# Fitting a nanobody to a bacterial GIY-YIG domain

This site on a bacterial GIY-YIG domain-containing protein posed a mixed chemical problem: exposed hydrophobic side chains lay beside a polar stretch of helix and loops bearing both kinds of charge. All structures and effects on binding described here were computed, not measured.

Target sequence: MKQFYYIYVLRSLKDEKNYTGYTKNLKLRFEQHTNGEVESTRNRRPLVLIYFEGCLNQQDAMHREKYLKTHYGIMYLKNRLKQWSNEGSNLI

Starting nanobody: QVQLVESGGGLVQPGGRLRLSCAASGFTFSSYYMQWYRQSPGTERELVAAINSSGSRTDYGDSVKGRFTISRDNAKTTVYLEMNSLKPEDTATYYCSAVDLFPRYWGRGTQVTVSS

Structure prediction before any mutation:
Amino acid sequence: MKQFYYIYVLRSLKDEKNYTGYTKNLKLRFEQHTNGEVESTRNRRPLVLIYFEGCLNQQDAMHREKYLKTHYGIMYLKNRLKQWSNEGSNLI
Amino acid sequence: QVQLVESGGGLVQPGGRLRLSCAASGFTFSSYYMQWYRQSPGTERELVAAINSSGSRTDYGDSVKGRFTISRDNAKTTVYLEMNSLKPEDTATYYCSAVDLFPRYWGRGTQVTVSS
Repeated sequence: MKQFYYIYVLRSLKDEKNYTGYTKNLKLRFEQHTNGEVESTRNRRPLVLIYFEGCLNQQDAMHREKYLKTHYGIMYLKNRLKQWSNEGSNLI
Repeated sequence: QVQLVESGGGLVQPGGRLRLSCAASGFTFSSYYMQWYRQSPGTERELVAAINSSGSRTDYGDSVKGRFTISRDNAKTTVYLEMNSLKPEDTATYYCSAVDLFPRYWGRGTQVTVSS
């Protein structure tokens, strides 16, 4: 069985901006963010996982991650999560 | 039904000590990361301390490192925050939070006031 590769998006409840990354192990990577082991998000906690995608090829996942960080990818994601955004994140 | 109930807050003099508790129910506590956050009126919510599910790894906000200690008791489904050498700047509402992929839970908070 081939390994899934995940592209994931976190929302910072501190600054209300997103973080996009990729990983082979979604649960472990989210735990690393939560526990302050990822420098780029350590001071942006609390973080909420709001979206992820999976595929079977690492280069495809990395390409997708780069796309989602572009202006067009940001707009794609905003539209993709429109209903969630309209209902609000009532995590507090 | 998930509940996180903080207790142990109060009024204390500078240099004093407090121990906060957060009792958890309604979910598998031993699978969750636990965190303490604090917030003063007009400020953003600030991470104070974090502890992984087993208790083997911890992290602290820079302003409390060396003064505060987070711990957990999975058998009692409770997370603790030992606060030593308290300063007026530590005055805030303190919230516990339980974190896994989905969902994140928050308590209602307990007030800590450090005042001479």

Residues are numbered sequentially along each chain, without an antibody numbering scheme. Substitutions always refer to the binder.

## CDR2 and the target's helix

The first step changed A to S at position 50, where alanine only grazed the target's T34, N35 and R45. Per the model, binding moved upward from the starting design, and this variant became the running best. S50 formed a hydrogen bond to N35, while the binder's V99 lost contact with T34. A small hydroxyl probably suited the nearby amide.

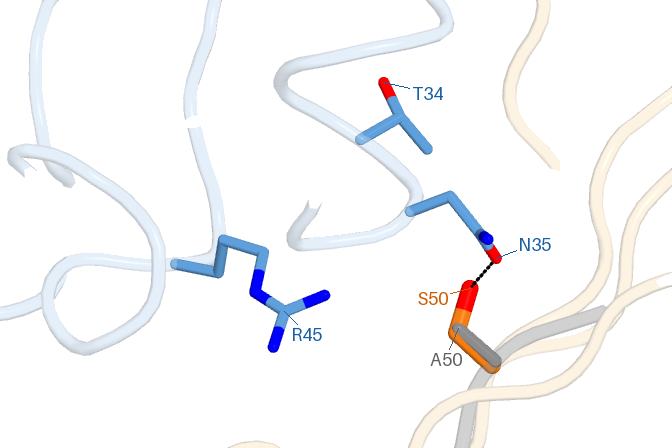
A to S at position 50 beside target T34, N35 and R45, with the old side chain gray, the new one orange and target residues blue. Dashes in these pictures mark polar contacts in a single prediction; the description keeps to bonds found in a majority of the models.

The next step combined R to S at position 57 with V to L at position 99. R57 had formed a salt bridge with target E37, and V99 had rested against F30. The binder was predicted to hold far more loosely, and the pair was dropped. No reliable pose emerged, so a lost charge pair could not be distinguished from crowding by leucine.

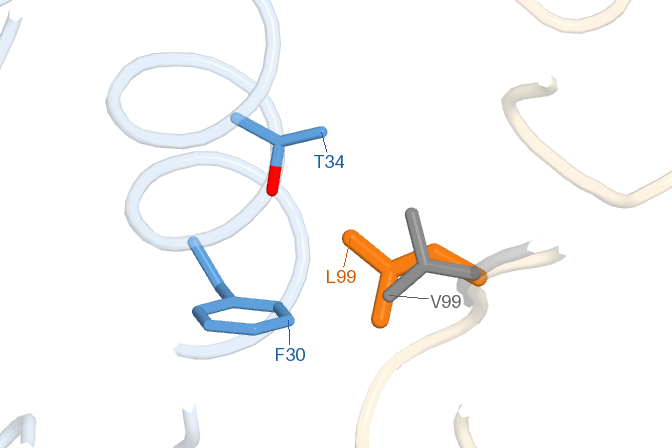
V to L at position 99, with target F30 and T34.

Then came T to Y at position 58, where threonine brushed target N35. Predicted affinity improved, and Y58 was carried forward. Tyrosine also only brushed N35, leaving the gain unexplained by contacts.

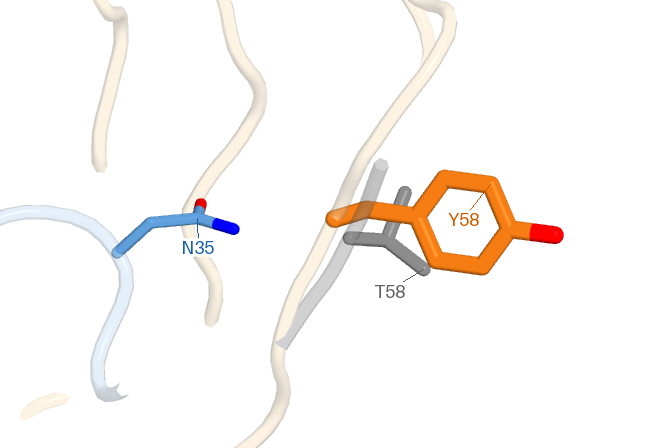
T to Y at position 58, with target N35.

S to P at position 50 replaced the serine hydrogen-bonded to target N35. This made for a far worse predicted binder, and serine stayed. The model found no dependable pose. Proline lacks both the hydroxyl and a backbone NH, and may have distorted the strand as well.

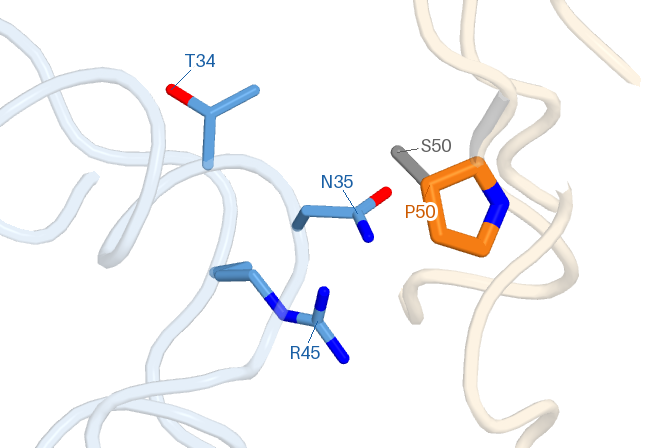
S to P at position 50, laid onto the earlier design's pose, with target T34, N35 and R45.

## CDR3 and the edges of the interface

L to I at position 101 altered a CDR3 residue lying against target L26, F30 and L49. Modelled binding moved neither up nor down appreciably, so leucine remained. Isoleucine reached the same residues, suggesting that either shape fitted. Elsewhere, the binder's V99 regained target T34 and its R104 lost target P46.

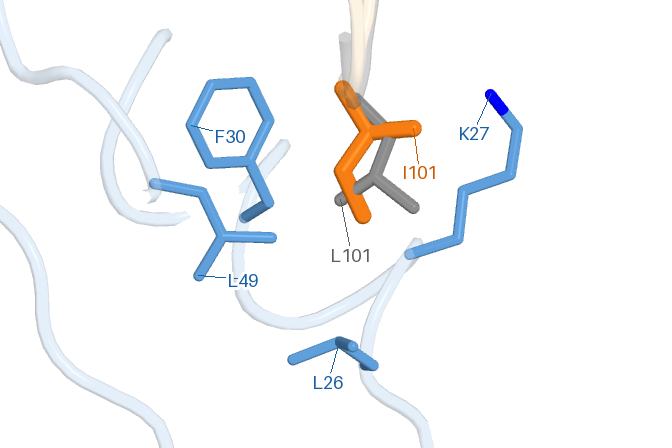
L to I at position 101, with target L26, K27, F30 and L49.

The following step joined S to G at position 30, L to I at position 101 and P to S at position 103. Only the leucine had steady contacts, with that same hydrophobic patch. The binder was predicted to bind more tightly, and all three were kept. I101 additionally touched target K27, the binder's D100 lost its salt bridge to K27, and G30 and S103 made no lasting contact. Since isoleucine alone had been neutral, altered loop flexibility may have contributed, but no single substitution could be credited.

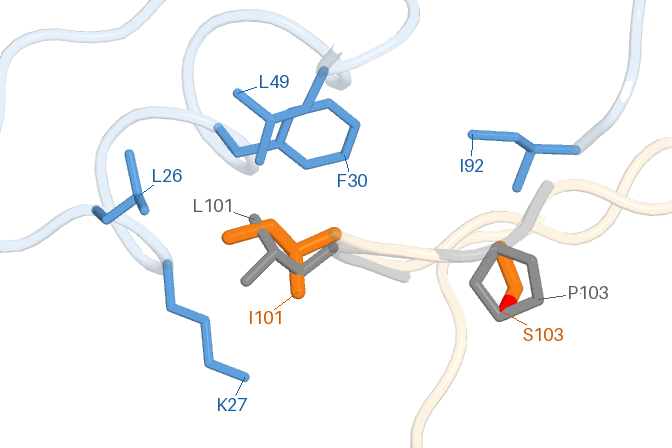
L to I at position 101 and P to S at position 103, with target L26, K27, F30, L49 and I92.

T to D at position 28 changed a CDR1 residue with no stable target contact. Predicted affinity held roughly steady, and threonine was retained. Aspartate found no partner either, probably lying too far away for its charge to matter.

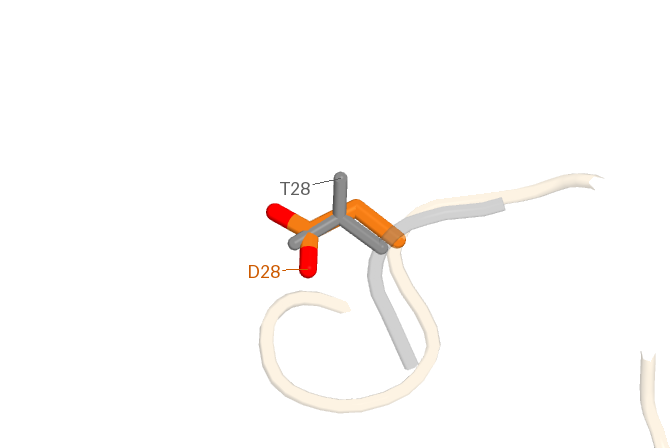
T to D at position 28, with no target residue near enough to draw.

Next, S to T at position 53 accompanied D to E at position 100. S53 had no regular partner, and D100 grazed target F30. Together they made for a better predicted binder and entered the running best. Neither position gained contacts, although the binder's S50 now also packed against target N35. A subtle adjustment in fit was possible, but its source was not isolated.

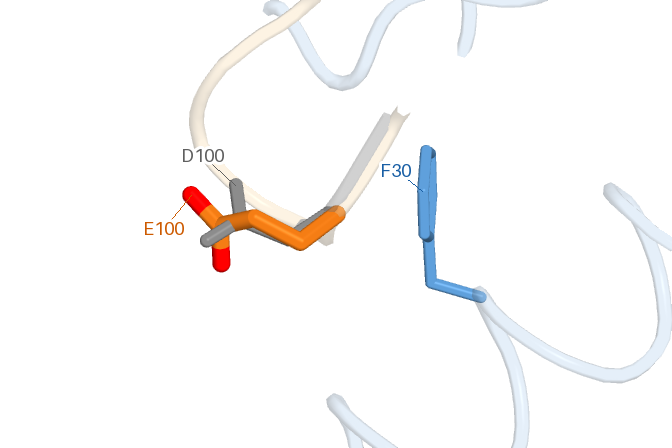
D to E at position 100, with target F30.

## The polar face and the hydrophobic patch

D to E at position 59 lengthened a side chain that formed salt bridges with target R42 and R45. Computed binding moved sharply downward, and aspartate stayed. E59 held only R45. The binder's Y33 gained a hydrogen bond to N35, but its Q35 and S50 lost theirs, and its L47 left R45. With charge unchanged, the extra length had probably upset this network.

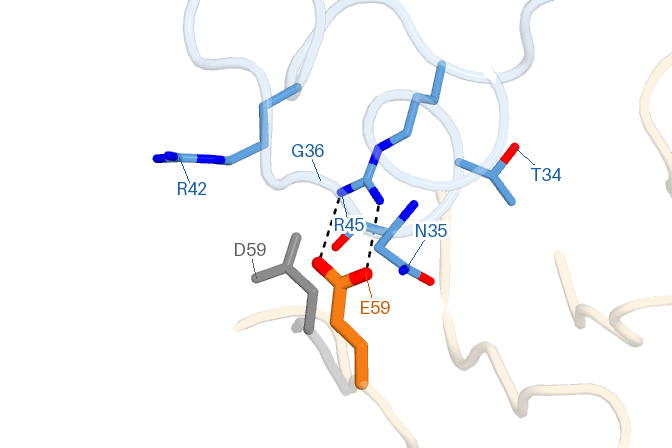
D to E at position 59, with target T34, N35, G36, R42 and R45.

Another step combined S to Q at position 50, Y to Q at position 58 and F to Y at position 102. S50 had hydrogen-bonded to and packed against target N35, Y58 had skimmed it, and F102 had lain against L49 and F52. The variant was expected to bind far more loosely and was set aside. Q50 bonded to the T34 backbone, while the binder's Q35 lost that bond. Q58 had no steady contact, Y102 kept only L49, and the binder's Y37 and L47 left R45. Glutamine may have crowded position 50, though any of the three could have been responsible.

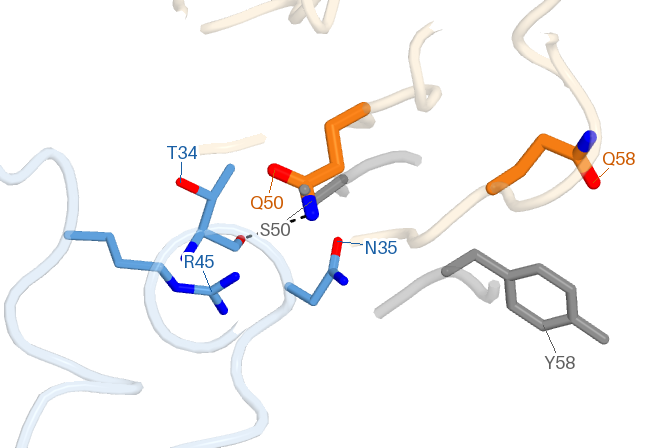
S to Q at position 50 and Y to Q at position 58, with target T34, N35 and R45.

I to L at position 101 revisited the residue touching target L26, K27, F30 and L49. Predicted affinity was essentially unchanged, so isoleucine remained. Leucine made the same contacts, again suggesting that branching mattered little.

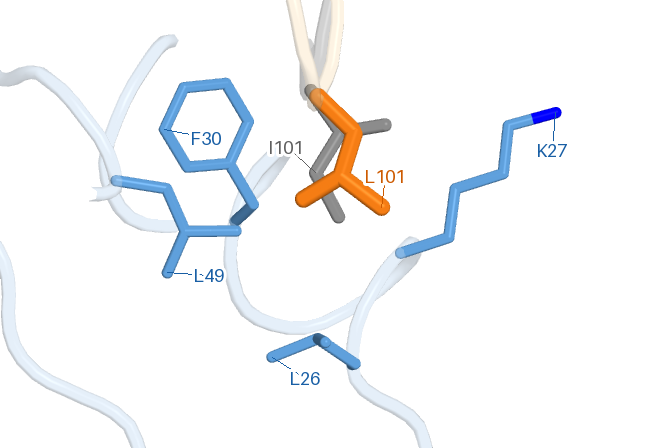
I to L at position 101, with target L26, K27, F30 and L49.

Y to N at position 33 removed a ring resting on target E31, T34 and N35. This left the binder about the same in the model, and tyrosine was kept. N33 retained T34 and hydrogen-bonded to N35, while the binder's S50 stopped packing there. The new bond may have offset the lost packing.

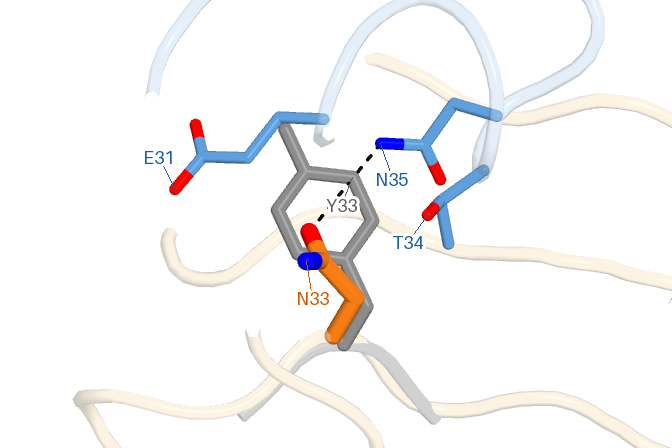
Y to N at position 33, with target E31, T34 and N35.

I to N at position 101 put an amide in place of the side chain contacting target L26, K27, F30 and L49. Per the model, binding fell steeply, and isoleucine stayed. No convincing pose was found. Since leucine and isoleucine both served, this patch probably required a nonpolar partner.

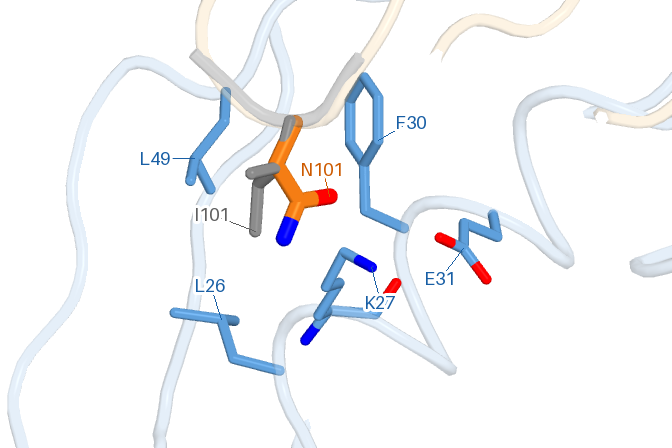
I to N at position 101, laid onto the earlier design's pose, with target L26, K27, F30, E31 and L49.

## Charge pairs and backbone contacts

D to L at position 59 removed the carboxylate paired with target R42 and R45. The variant was predicted to bind much more loosely and was discarded. Its placement was uncertain. Alongside the glutamate result, this suggested that the position needed both negative charge and short reach.

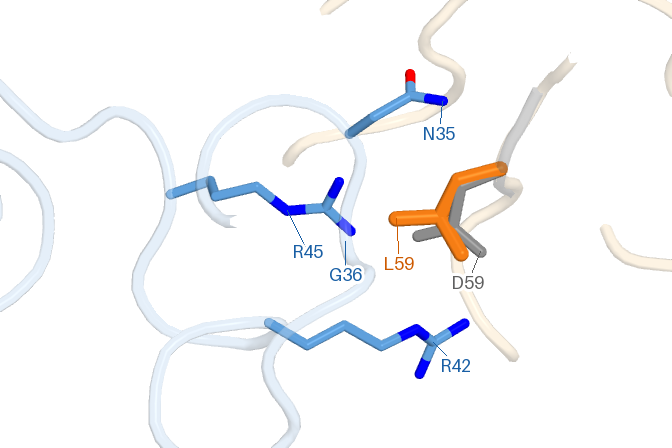
D to L at position 59, laid onto the earlier design's pose, with target N35, G36, R42 and R45.

R to V at position 57 came with Y to L at position 58. Arginine had paired with target E37, and tyrosine had lightly touched N35. Predicted affinity declined greatly, and neither was kept. L58 packed against N35, but V57 had no steady partner. The binder's Y33 left T34 and hydrogen-bonded to E31, while its Y37 and L47 left R45. Losing the salt bridge was a plausible cause, though losing the earlier benefit of tyrosine could also have mattered.

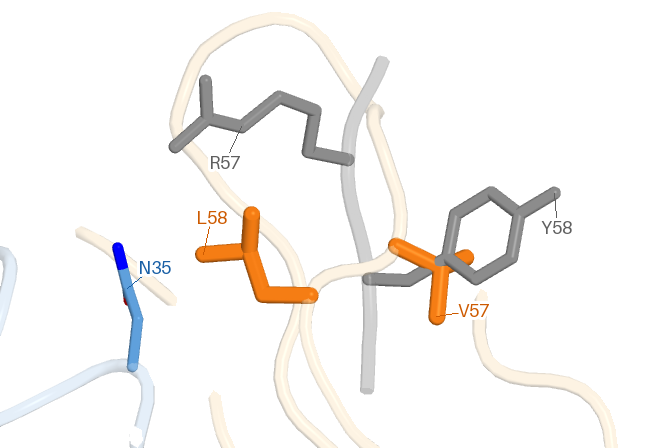
R to V at position 57 and Y to L at position 58, with the old binder laid onto the new pose and target N35 drawn.

R to H at position 57 was paired with F to K at position 102, replacing the partners of target E37 and of L49 and F52, respectively. These made for a much worse predicted binder and were rejected. The nanobody adopted a different pose, with H57 against T34 and K102 against S85. Giving up a charge pair and a hydrophobic contact together probably undermined the original arrangement.

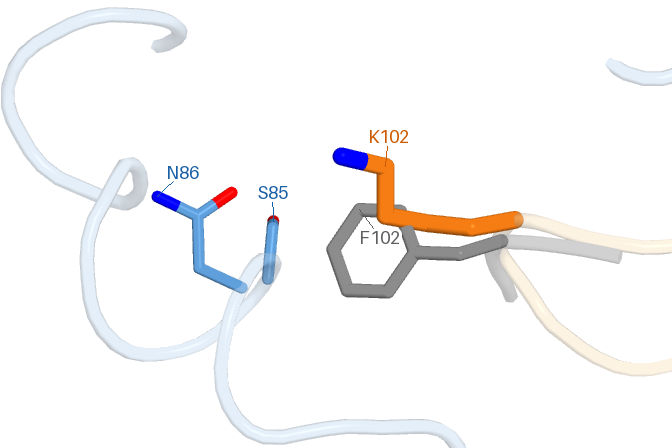
F to K at position 102, with the old binder laid onto the new pose and target S85 and N86 drawn.

Q to N at position 35 shortened the side chain hydrogen-bonded to the backbone of target T34. Modelled binding moved far downward, and glutamine stayed. The asparagine scarcely reached T34, apparently too short to make the bond. The binder's S50 and W106 also lost packing against target N35 and P46, respectively.

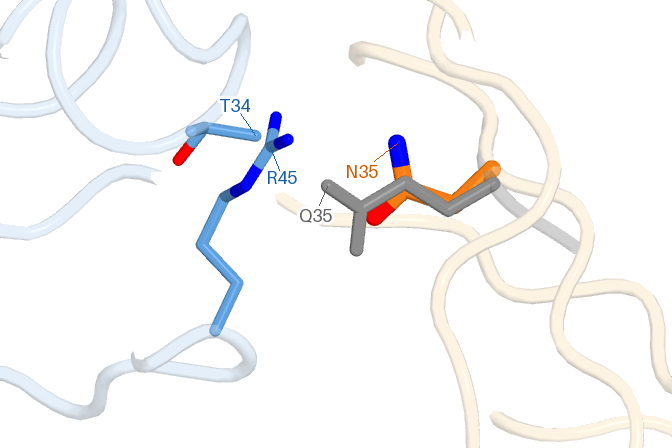
Q to N at position 35 of the binder, with target T34 and R45.

## What this target wants from a binder

The best design carried G30, S50, T53, Y58, E100, I101 and S103. It had a confidently modelled interface and was predicted to bind far better than the start.

Best design: QVQLVESGGGLVQPGGRLRLSCAASGFTFGSYYMQWYRQSPGTERELVASINTSGSRYDYGDSVKGRFTISRDNAKTTVYLEMNSLKPEDTATYYCSAVEIFSRYWGRGTQVTVSS

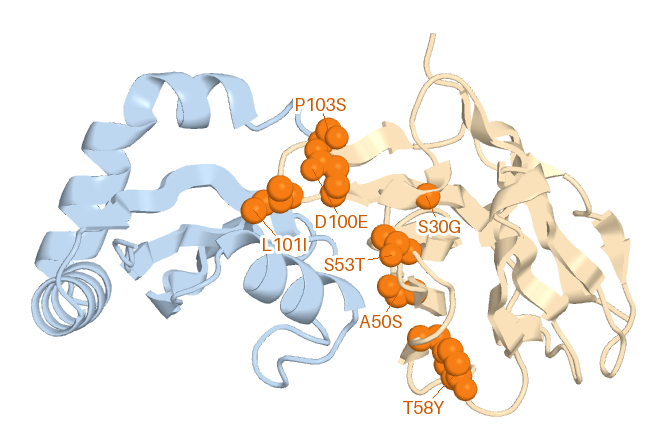
The whole final complex, with the target pale blue, the binder pale orange and side chains that differ from the start as orange spheres.

The predictions favored precise reach on the polar face: binder S50 for target N35, binder Q35 for the T34 backbone, and binder D59 for R42 and R45. R57 opposite target E37 also appeared valuable, although it was never changed alone. Tyrosine was preferred to threonine at position 58 for unclear reasons, while position 33 accepted tyrosine or asparagine.

On the hydrophobic patch, the predictions favored leucine or isoleucine at position 101 against target L26, F30 and L49. F102 covered L49 and F52, though its role was not isolated. The framework residues Y37, L47 and W106 lay around target R45 and P46, and D62 paired with R42, but none was varied.

The predictions argued against proline at position 50, a polar amide at 101, a shorter amide at 35, and a longer or uncharged side chain at 59. Even substitutions that preserved the chemical group could be costly when they changed its reach.